# Substitutions in a minibinder against adenosylcobinamide kinase

The target is adenosylcobinamide kinase from Propionibacteriales.

Target sequence: MAPSVGRGRFCGVLTLVIGGARSGKSRYAEGLLRDRTDVTYVATGYPGDADDAAWAERVRVHQERRPVSWGSIETLDVARMASEPGGPLLVDCLTLWLTRIMDGHDCWSDEGWARNQAGFRLEVADFVDTLAHAGRDVVLVTNEVGQGVIPADPGTRRFVDEMGALNAAVAAVANDVVWCVAGRTVRL

Starting binder sequence: SSRARRERIFRYLIERIRDLGGTPEQLRHFAPFLRFMLSIIDDDDLDELEADLARIIRRAVRR

A model of the two together, with the target as the first chain:
């Protein structure tokens, strides 16, 4: 039987923007979408305390940098959002996303890692697969890690290894991969 | 400055470990991780990182 061809591809463009600290990666990613009015910005870290005035001011400053037309949401549920119809998503960042996913699977202790790594890796694989078939444009910001001194502690080594693996897995399914270095970009 | 802000976050998180009853061994274990994460995350995301790291510490020390 010939391979089944499903409905025509309605997948959006998946772009991975990768760089080190202060590489300009977030500014570049925002620039890719600057002409769009229907973007949803997705922040992936834990939200701060809503009663903290310093936190509220940081949120306000971040929102003022972006076009007023863009939506903003703080969520870990990036795969679900990518599966929903809509305008482009700008996800900033996979680094904080991975930190939270690893924390939820107790990946920091040796015992937790031994118990939970298979479930953790399955969740990450499902996330990548969902992104590969998303029906909307998605721009993902991530950190390049592992170019430097390898930390000695097991938790940091796991994070560096898993961040590298996640970046590679996303890059393998992305339509565009852009490396930001010294405020410049290289298409990979 | 960005360096001063990161140092304040680092010191806060180290004191958090102590306040939760963390051992000297846990301090030695977590300090490199905290330094590493603070070195790779840009200024715009530091508040979120601080919240993430505080949660990681709380779970790890209470165990």
């Amino acid at each position: 039987m010939a391979p089944s061809v499903g409905r025509g591809r309605f997948c959006g463009v998946l772009t991975l923007v990768i760089g080190g600290a202060r590489s300009g990666k977030s500014r570049y990613a925002e620039g890719l979408l600057r002409d769009r009015t229907d973007v949803t910005y997705v922040a992936t870290g834990y939200p701060g305390d809503a009663d903290d005035a310093a936190w509220a001011e940081r949120v306000r400053v971040h929102q003022e940098r972006r076009p007023v037309s863009w939506g903003s949401i703080e969520t870990l549920d990036v795969a679900r959002m990518a599966s929903e119809p809509g305008g482009p998503l700008l996800v900033d960042c996979l680094t904080l996303w991975l930190t939270r996913i690893m924390d939820g699977h107790d990946c920091w202790s040796d015992e937790g890692w031994a118990r939970n790594q298979a479930g953790f890796r399955l969740e990450v694989a499902d996330f990548v697969d969902t992104l590969a078939h998303a029906g909307r444009d998605v721009v993902l910001v991530t950190n390049e890690v592992g170019q430097g001194v390898i930390p000695a502690d097991p938790g940091t080594r796991r994070f560096v290894d898993e961040m590298g693996a996640l970046n590679a897995a996303v890059a393998a399914v992305a339509n565009d991969v852009v490396w930001c270095v010294a405020g410049r970009t290289v298409r990979l | 400055s960005s360096r001063a802000r990161r140092e304040r976050i680092f010191r806060y998180l180290i004191e958090r470990i102590r306040d939760l009853g963390g051992t000297p061994e846990q301090l030695r274990h977590f300090a490199p991780f905290l330094r590493f994460m603070l070195s790779i995350i840009d200024d715009d995301d530091l508040d979120e990182l601080e919240a993430d790291l505080a949660r990681i510490i709380r779970r790890a020390v209470r165990r």

All structures and binding changes here are computed predictions for each variant, not measurements.

Step 1. The D42→K variant is predicted to bind the target worse than the starting design, which remains our template. Binder D42 sits in a loop, where it rests against target A21, hydrogen-bonds to the backbone of R22 and forms a salt bridge with K25. Lysine keeps the A21 contact but trades the polar partners for target S26 and D92. The new pairings apparently do not make up for losing a carboxylate between a backbone donor and a positive side chain.

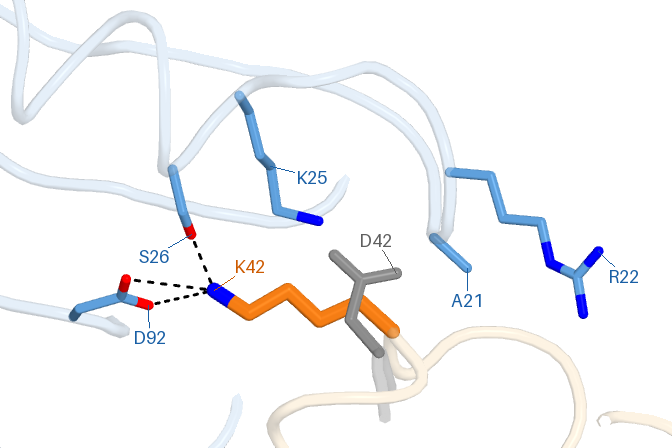
D42→K, with the old side chain in gray, the new one in orange, and target A21, R22, K25, S26 and D92 in blue. Throughout, dashed lines are the polar contacts of just the one model drawn; the discussion ignores those that don't recur across predictions.

Step 2. According to the prediction, R59→A makes the binder worse at holding the target. R59, on the binder's third helix, forms a salt bridge with target D103. Alanine has neither the reach nor the charge for that, and lies against target Y46 instead. The missing ion pair is the likeliest cost, although binder D45 and E48 also lose their packing against the target. The template keeps its arginine.

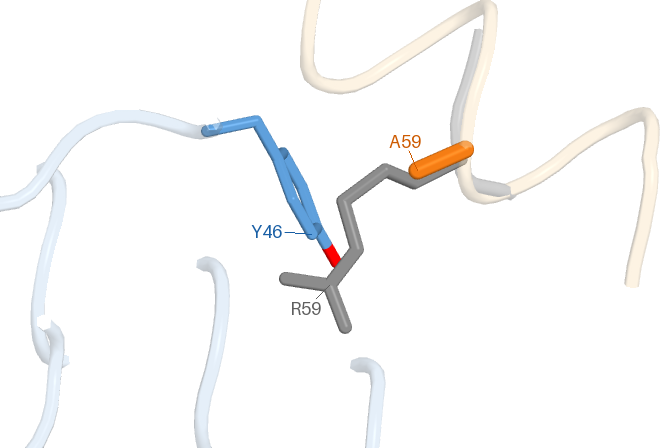
R59→A beside target Y46, with the old binder overlaid on the new pose.

Step 3. With L49→F, the binder's modelled hold on the target loosens. L49, also on the third helix, leans on target L96, and phenylalanine keeps that contact while reaching C93 as well. Nearby, however, binder D44 loses its salt bridge to target R65, and binder D45 comes away from L96. My reading is that the bulkier ring fits only by displacing the start of the helix. Leucine stays.

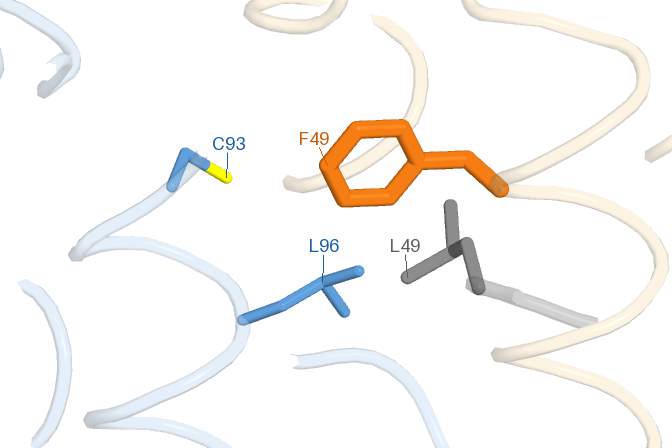
L49→F with target C93 and L96.

Step 4. For D42→W with D44→L, the predicted call is much reduced binding. In the template, D42 engages target A21, R22 and K25, while D44, near the start of the third helix, lies against target H62 and pairs with R65. The variant cannot be placed reliably on the target, so there are no new contacts to interpret. Exchanging two salt-bridging acids for hydrophobic groups is a plausible cause, but their shares cannot be separated, and neither substitution is kept.

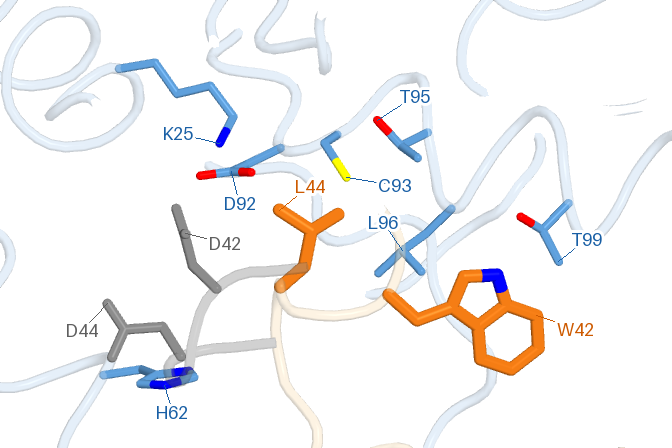
D42→W and D44→L overlaid on the template's pose, with target K25, H62, D92 and L96 among the residues drawn.

Step 5. Given M37→Y and D44→T, the variant is expected to fall far short of the template in binding the target. M37, on the binder's second helix, normally touches target F159, and D44 supplies the charge opposite target R65. No dependable arrangement of the complex emerges. A rigid tyrosine may fit poorly where a flexible methionine sat, and threonine cannot form a salt bridge, but either or both could be responsible. The template is unchanged.

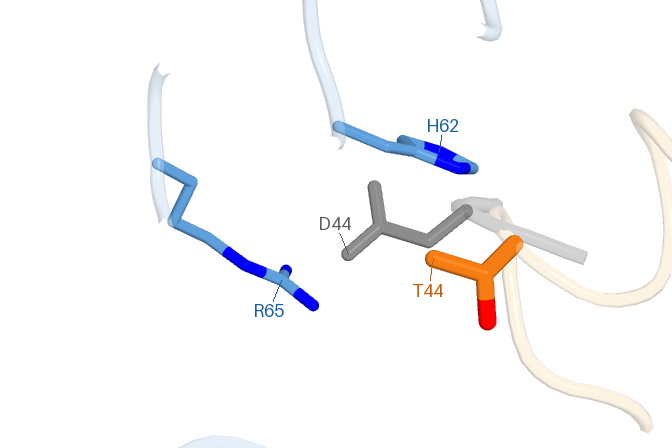
D44→T overlaid on the template's pose, near target H62 and R65.

Step 6. R5→D with I56→E leaves the predicted hold far looser than the template's. R5, on the binder's first helix, lies near the like-charged target R58, so an acid there looks reasonable on paper. I56, on the third helix, sits against target D103 and W108, where glutamate would put a negative charge beside another acid and an aromatic face. I suspect that mismatch, but the variant's position is uncertain and neither substitution is tested alone. Both are dropped.

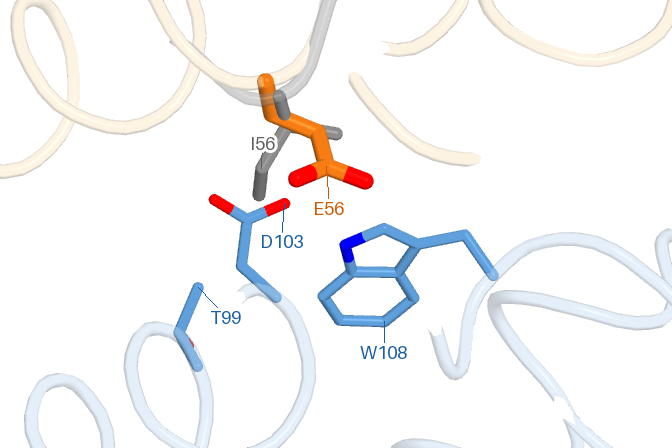
I56→E overlaid on the template's pose, with target T99, D103 and W108.

Step 7. The variant carrying D42→V and D45→F is predicted to bind the target far worse. D45, early in the binder's third helix, touches target L96 and sits close to the acidic D92, so phenylalanine might in principle relieve a repulsion. Valine, though, cannot reproduce the bonds that D42's carboxylate makes to target R22 and K25. Without a trustworthy model of the complex, we cannot tell what the ring itself does, and the template stands.

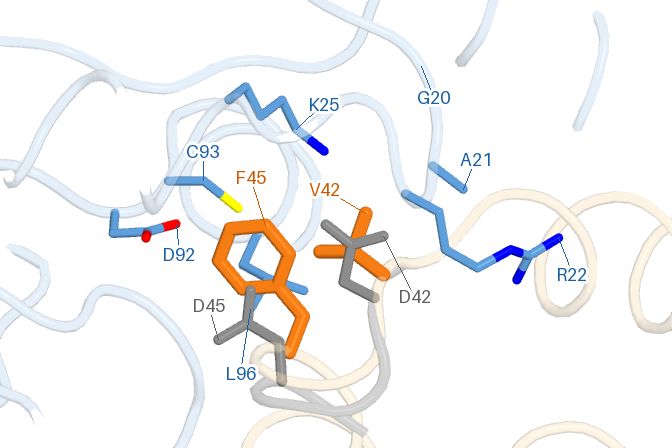
D42→V and D45→F overlaid on the template's pose, with target residues including A21, R22, K25, D92 and L96.

Step 8. According to the prediction, P32→S makes the binder better at holding the target. P32, in the second helix, only grazes target D153, whereas serine settles against it and hydrogen-bonds to target T156. One turn away, binder H29 also gains contacts with target W108 and D153, although binder F36, I41 and D45 each give up some packing. The new hydroxyl probably helps directly, and removing a proline may let the helix seat more regularly. This variant becomes the template.

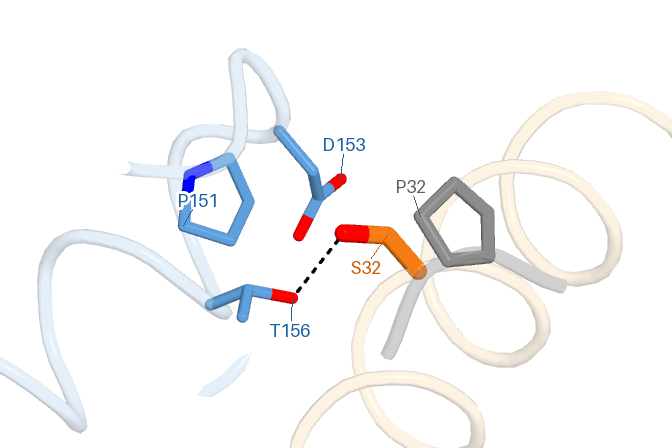
P32→S with target P151, D153 and T156.

Step 9. With F33→L, the computed hold on the target loosens sharply. In the new template, this second-helix phenylalanine is surrounded by target T99, W108, T156 and F159. Leucine preserves the backbone hydrogen bond to T156, but its side chain packs against W108 alone. Hydrophobicity by itself seems insufficient here, and the breadth of the ring is probably needed to span the site. F33 is retained.

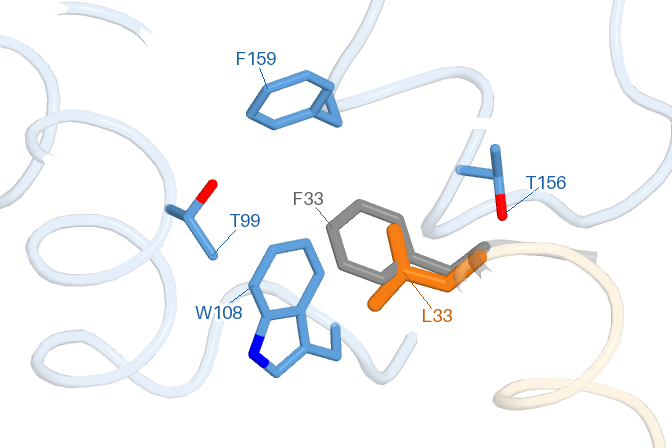
F33→L among target T99, W108, T156 and F159.

Step 10. For H29→V, the predicted call is a large reduction in binding. H29, on the second helix, lies across target W108, D153 and G155 and hydrogen-bonds to D153. The short, branched valine scarcely reaches W108 or D153, and binder E48 also loses contact with target W55. Because packing and the hydrogen bond disappear together, this step cannot say which matters more. Valine is not carried forward.

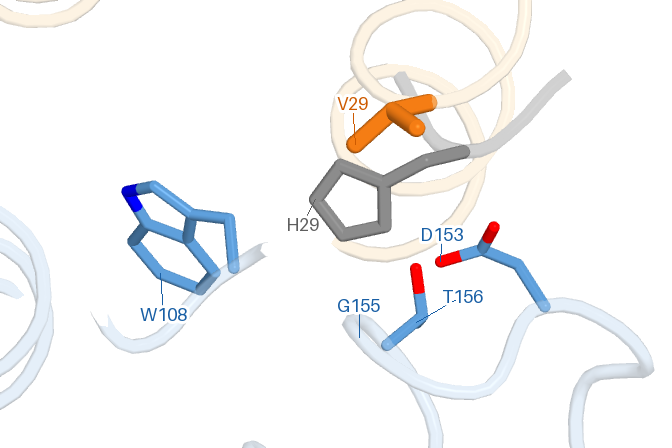
H29→V with target W108, D153, G155 and T156.

Step 11. D42→P with R55→L leaves the modelled hold looser than the template's. Proline only brushes target A21, R22 and K25, giving up the aspartate's hydrogen bond and salt bridge. On the third helix, leucine still lies against target Y46, as R55 does, but lacks its hydrogen bond to the backbone of target P47. Each substitution removes polar contacts, so either could contribute, and neither is adopted.

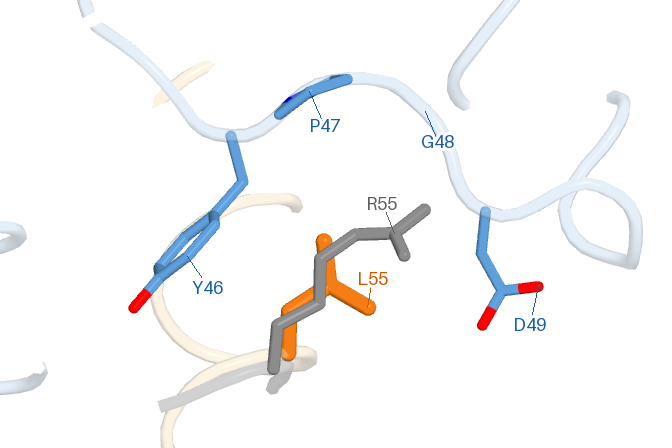
R55→L beside target Y46, P47, G48 and D49.

Step 12. Given H29→F, the variant is expected to surpass the template in binding the target. Phenylalanine covers the same target residues as histidine, W108, D153 and G155, without the hydrogen bond to D153. The gain comes even though binder E48 leaves target W55 and binder R55 loses its bond to target P47. Set beside the valine result, this suggests that position 29 depends on a flat ring with enough reach, and that the hydrogen bond is dispensable. F29 joins S32 in the template.

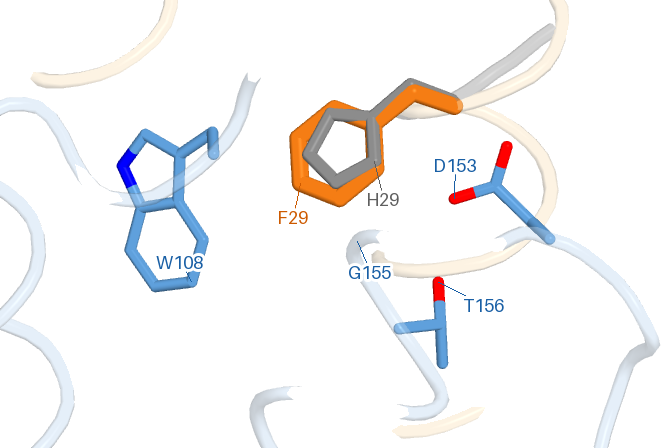
H29→F with target W108, D153, G155 and T156.

Step 13. The D42→T variant is predicted to bind the target far worse. Threonine still touches target A21, but both the hydrogen bond to the R22 backbone and the salt bridge to K25 are gone. Binder R55 regains its bond to target P47, evidently without compensating. As with lysine, this substitution is made alone, and the two together point to the carboxylate as what this loop position needs. D42 stays.

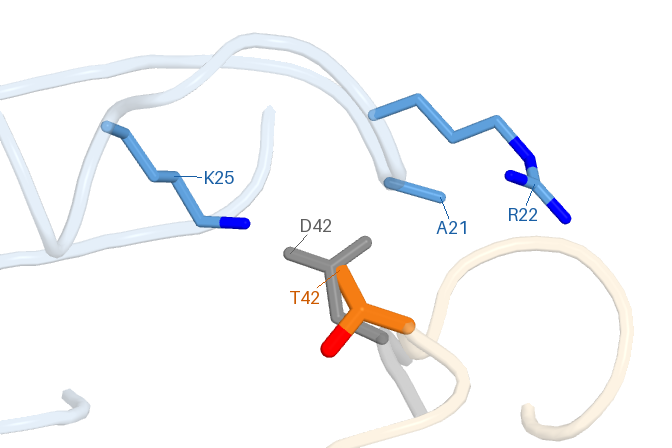
D42→T with target A21, R22 and K25.

Step 14. According to the prediction, F33→H with D42→H makes the binder far worse at holding the target. The first substitution puts a smaller, more polar ring where F33 meets target T99, W108, T156 and F159, and the second removes the negative charge facing target K25. The variant has no well-defined placement, so its contacts are unknown. Both positions are sensitive when changed singly, and both may contribute here. The template is kept.

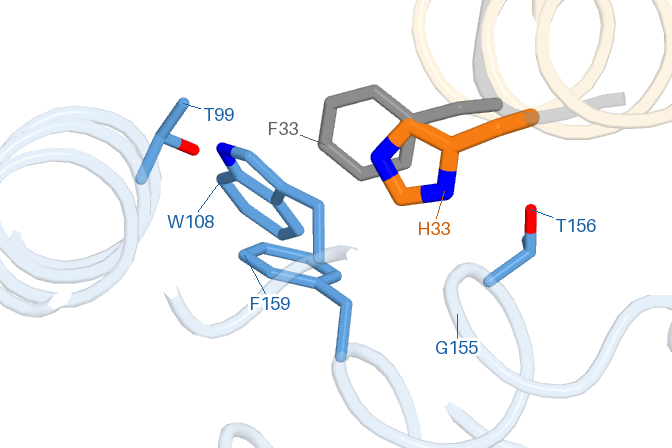
F33→H overlaid on the template's pose, with target T99, W108, G155, T156 and F159.

Step 15. With E50→K and D52→T, both on the third helix, the binder's predicted hold tightens. E50 has no consistent partner, whereas lysine forms a salt bridge with target D51. Threonine preserves binder D52's hydrogen bond to the backbone of target Y46 and its packing against Y46 and R100, losing only G45. Meanwhile binder R5 and R8 pair with the target's own D52, and R5 settles on target W55. A less negative binder probably suits this acidic loop, though neither substitution can be credited alone. Both enter the template.

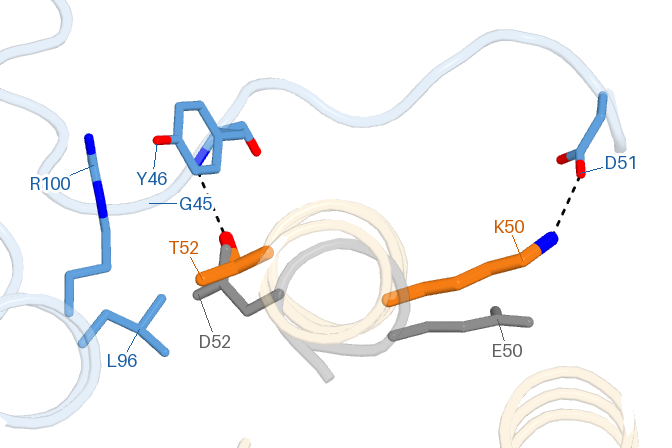
E50→K and D52→T with target G45, Y46, D51, L96 and R100.

Step 16. For F36→Y, the predicted call is essentially no change in binding. F36, on the second helix, rests on target V145, T156, F159 and V160. Tyrosine keeps the last three and exchanges V145 for P151, with no hydrogen bond to the target appearing for its hydroxyl. The shared ring seems to do the work in both, and the template keeps phenylalanine.

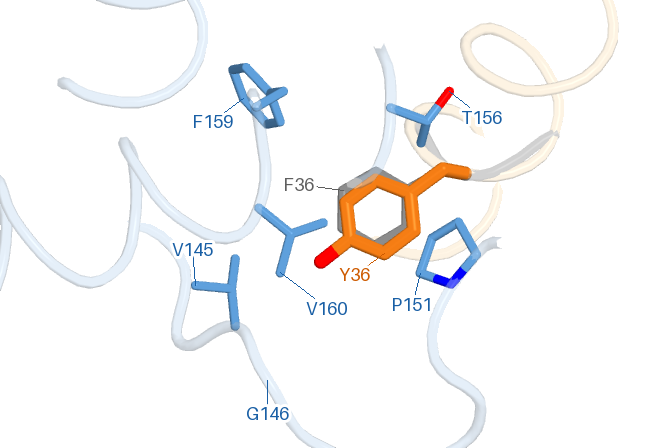
F36→Y with target V145, G146, P151, T156, F159 and V160.

The best design is the template from step 15, which carries H29→F, P32→S, E50→K and D52→T. It is predicted to bind far better than the starting design, and its interface is modelled with confidence.

Final binder sequence: SSRARRERIFRYLIERIRDLGGTPEQLRFFASFLRFMLSIIDDDDLDELKATLARIIRRAVRR

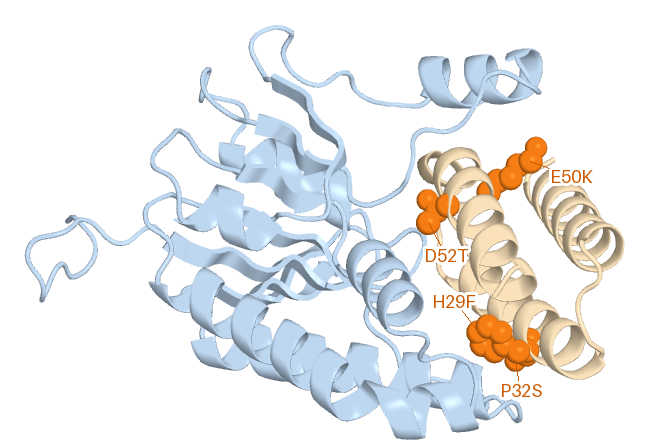
The final complex, with the target in pale blue, the binder in pale orange and the side chains that differ from the start as orange spheres.

Against this target, the predictions favor an aromatic face on the binder's second helix. F29 and F33 share target W108, F33 and F36 share target F159, and position 36 accepts tyrosine about equally well. Among these rings, position 32 does better with a small serine that hydrogen-bonds to target T156 than with proline. In the following loop, the favored residue is D42, whose carboxylate meets target K25 and the backbone of R22.

Along the third helix, the predictions favor leucine over phenylalanine at 49, R59 opposite target D103, and K50 together with T52, a combination in which binder K50, R5 and R8 engage target D51 and D52. The things to avoid are smaller aliphatic side chains at 29 or 33, loss of the salt bridge at 59, and replacement of the aspartate at 42. Substitutions at 5, 37, 44, 45, 55 and 56 lower predicted binding in pairs and are never tested singly, so the individual preferences of those positions remain open.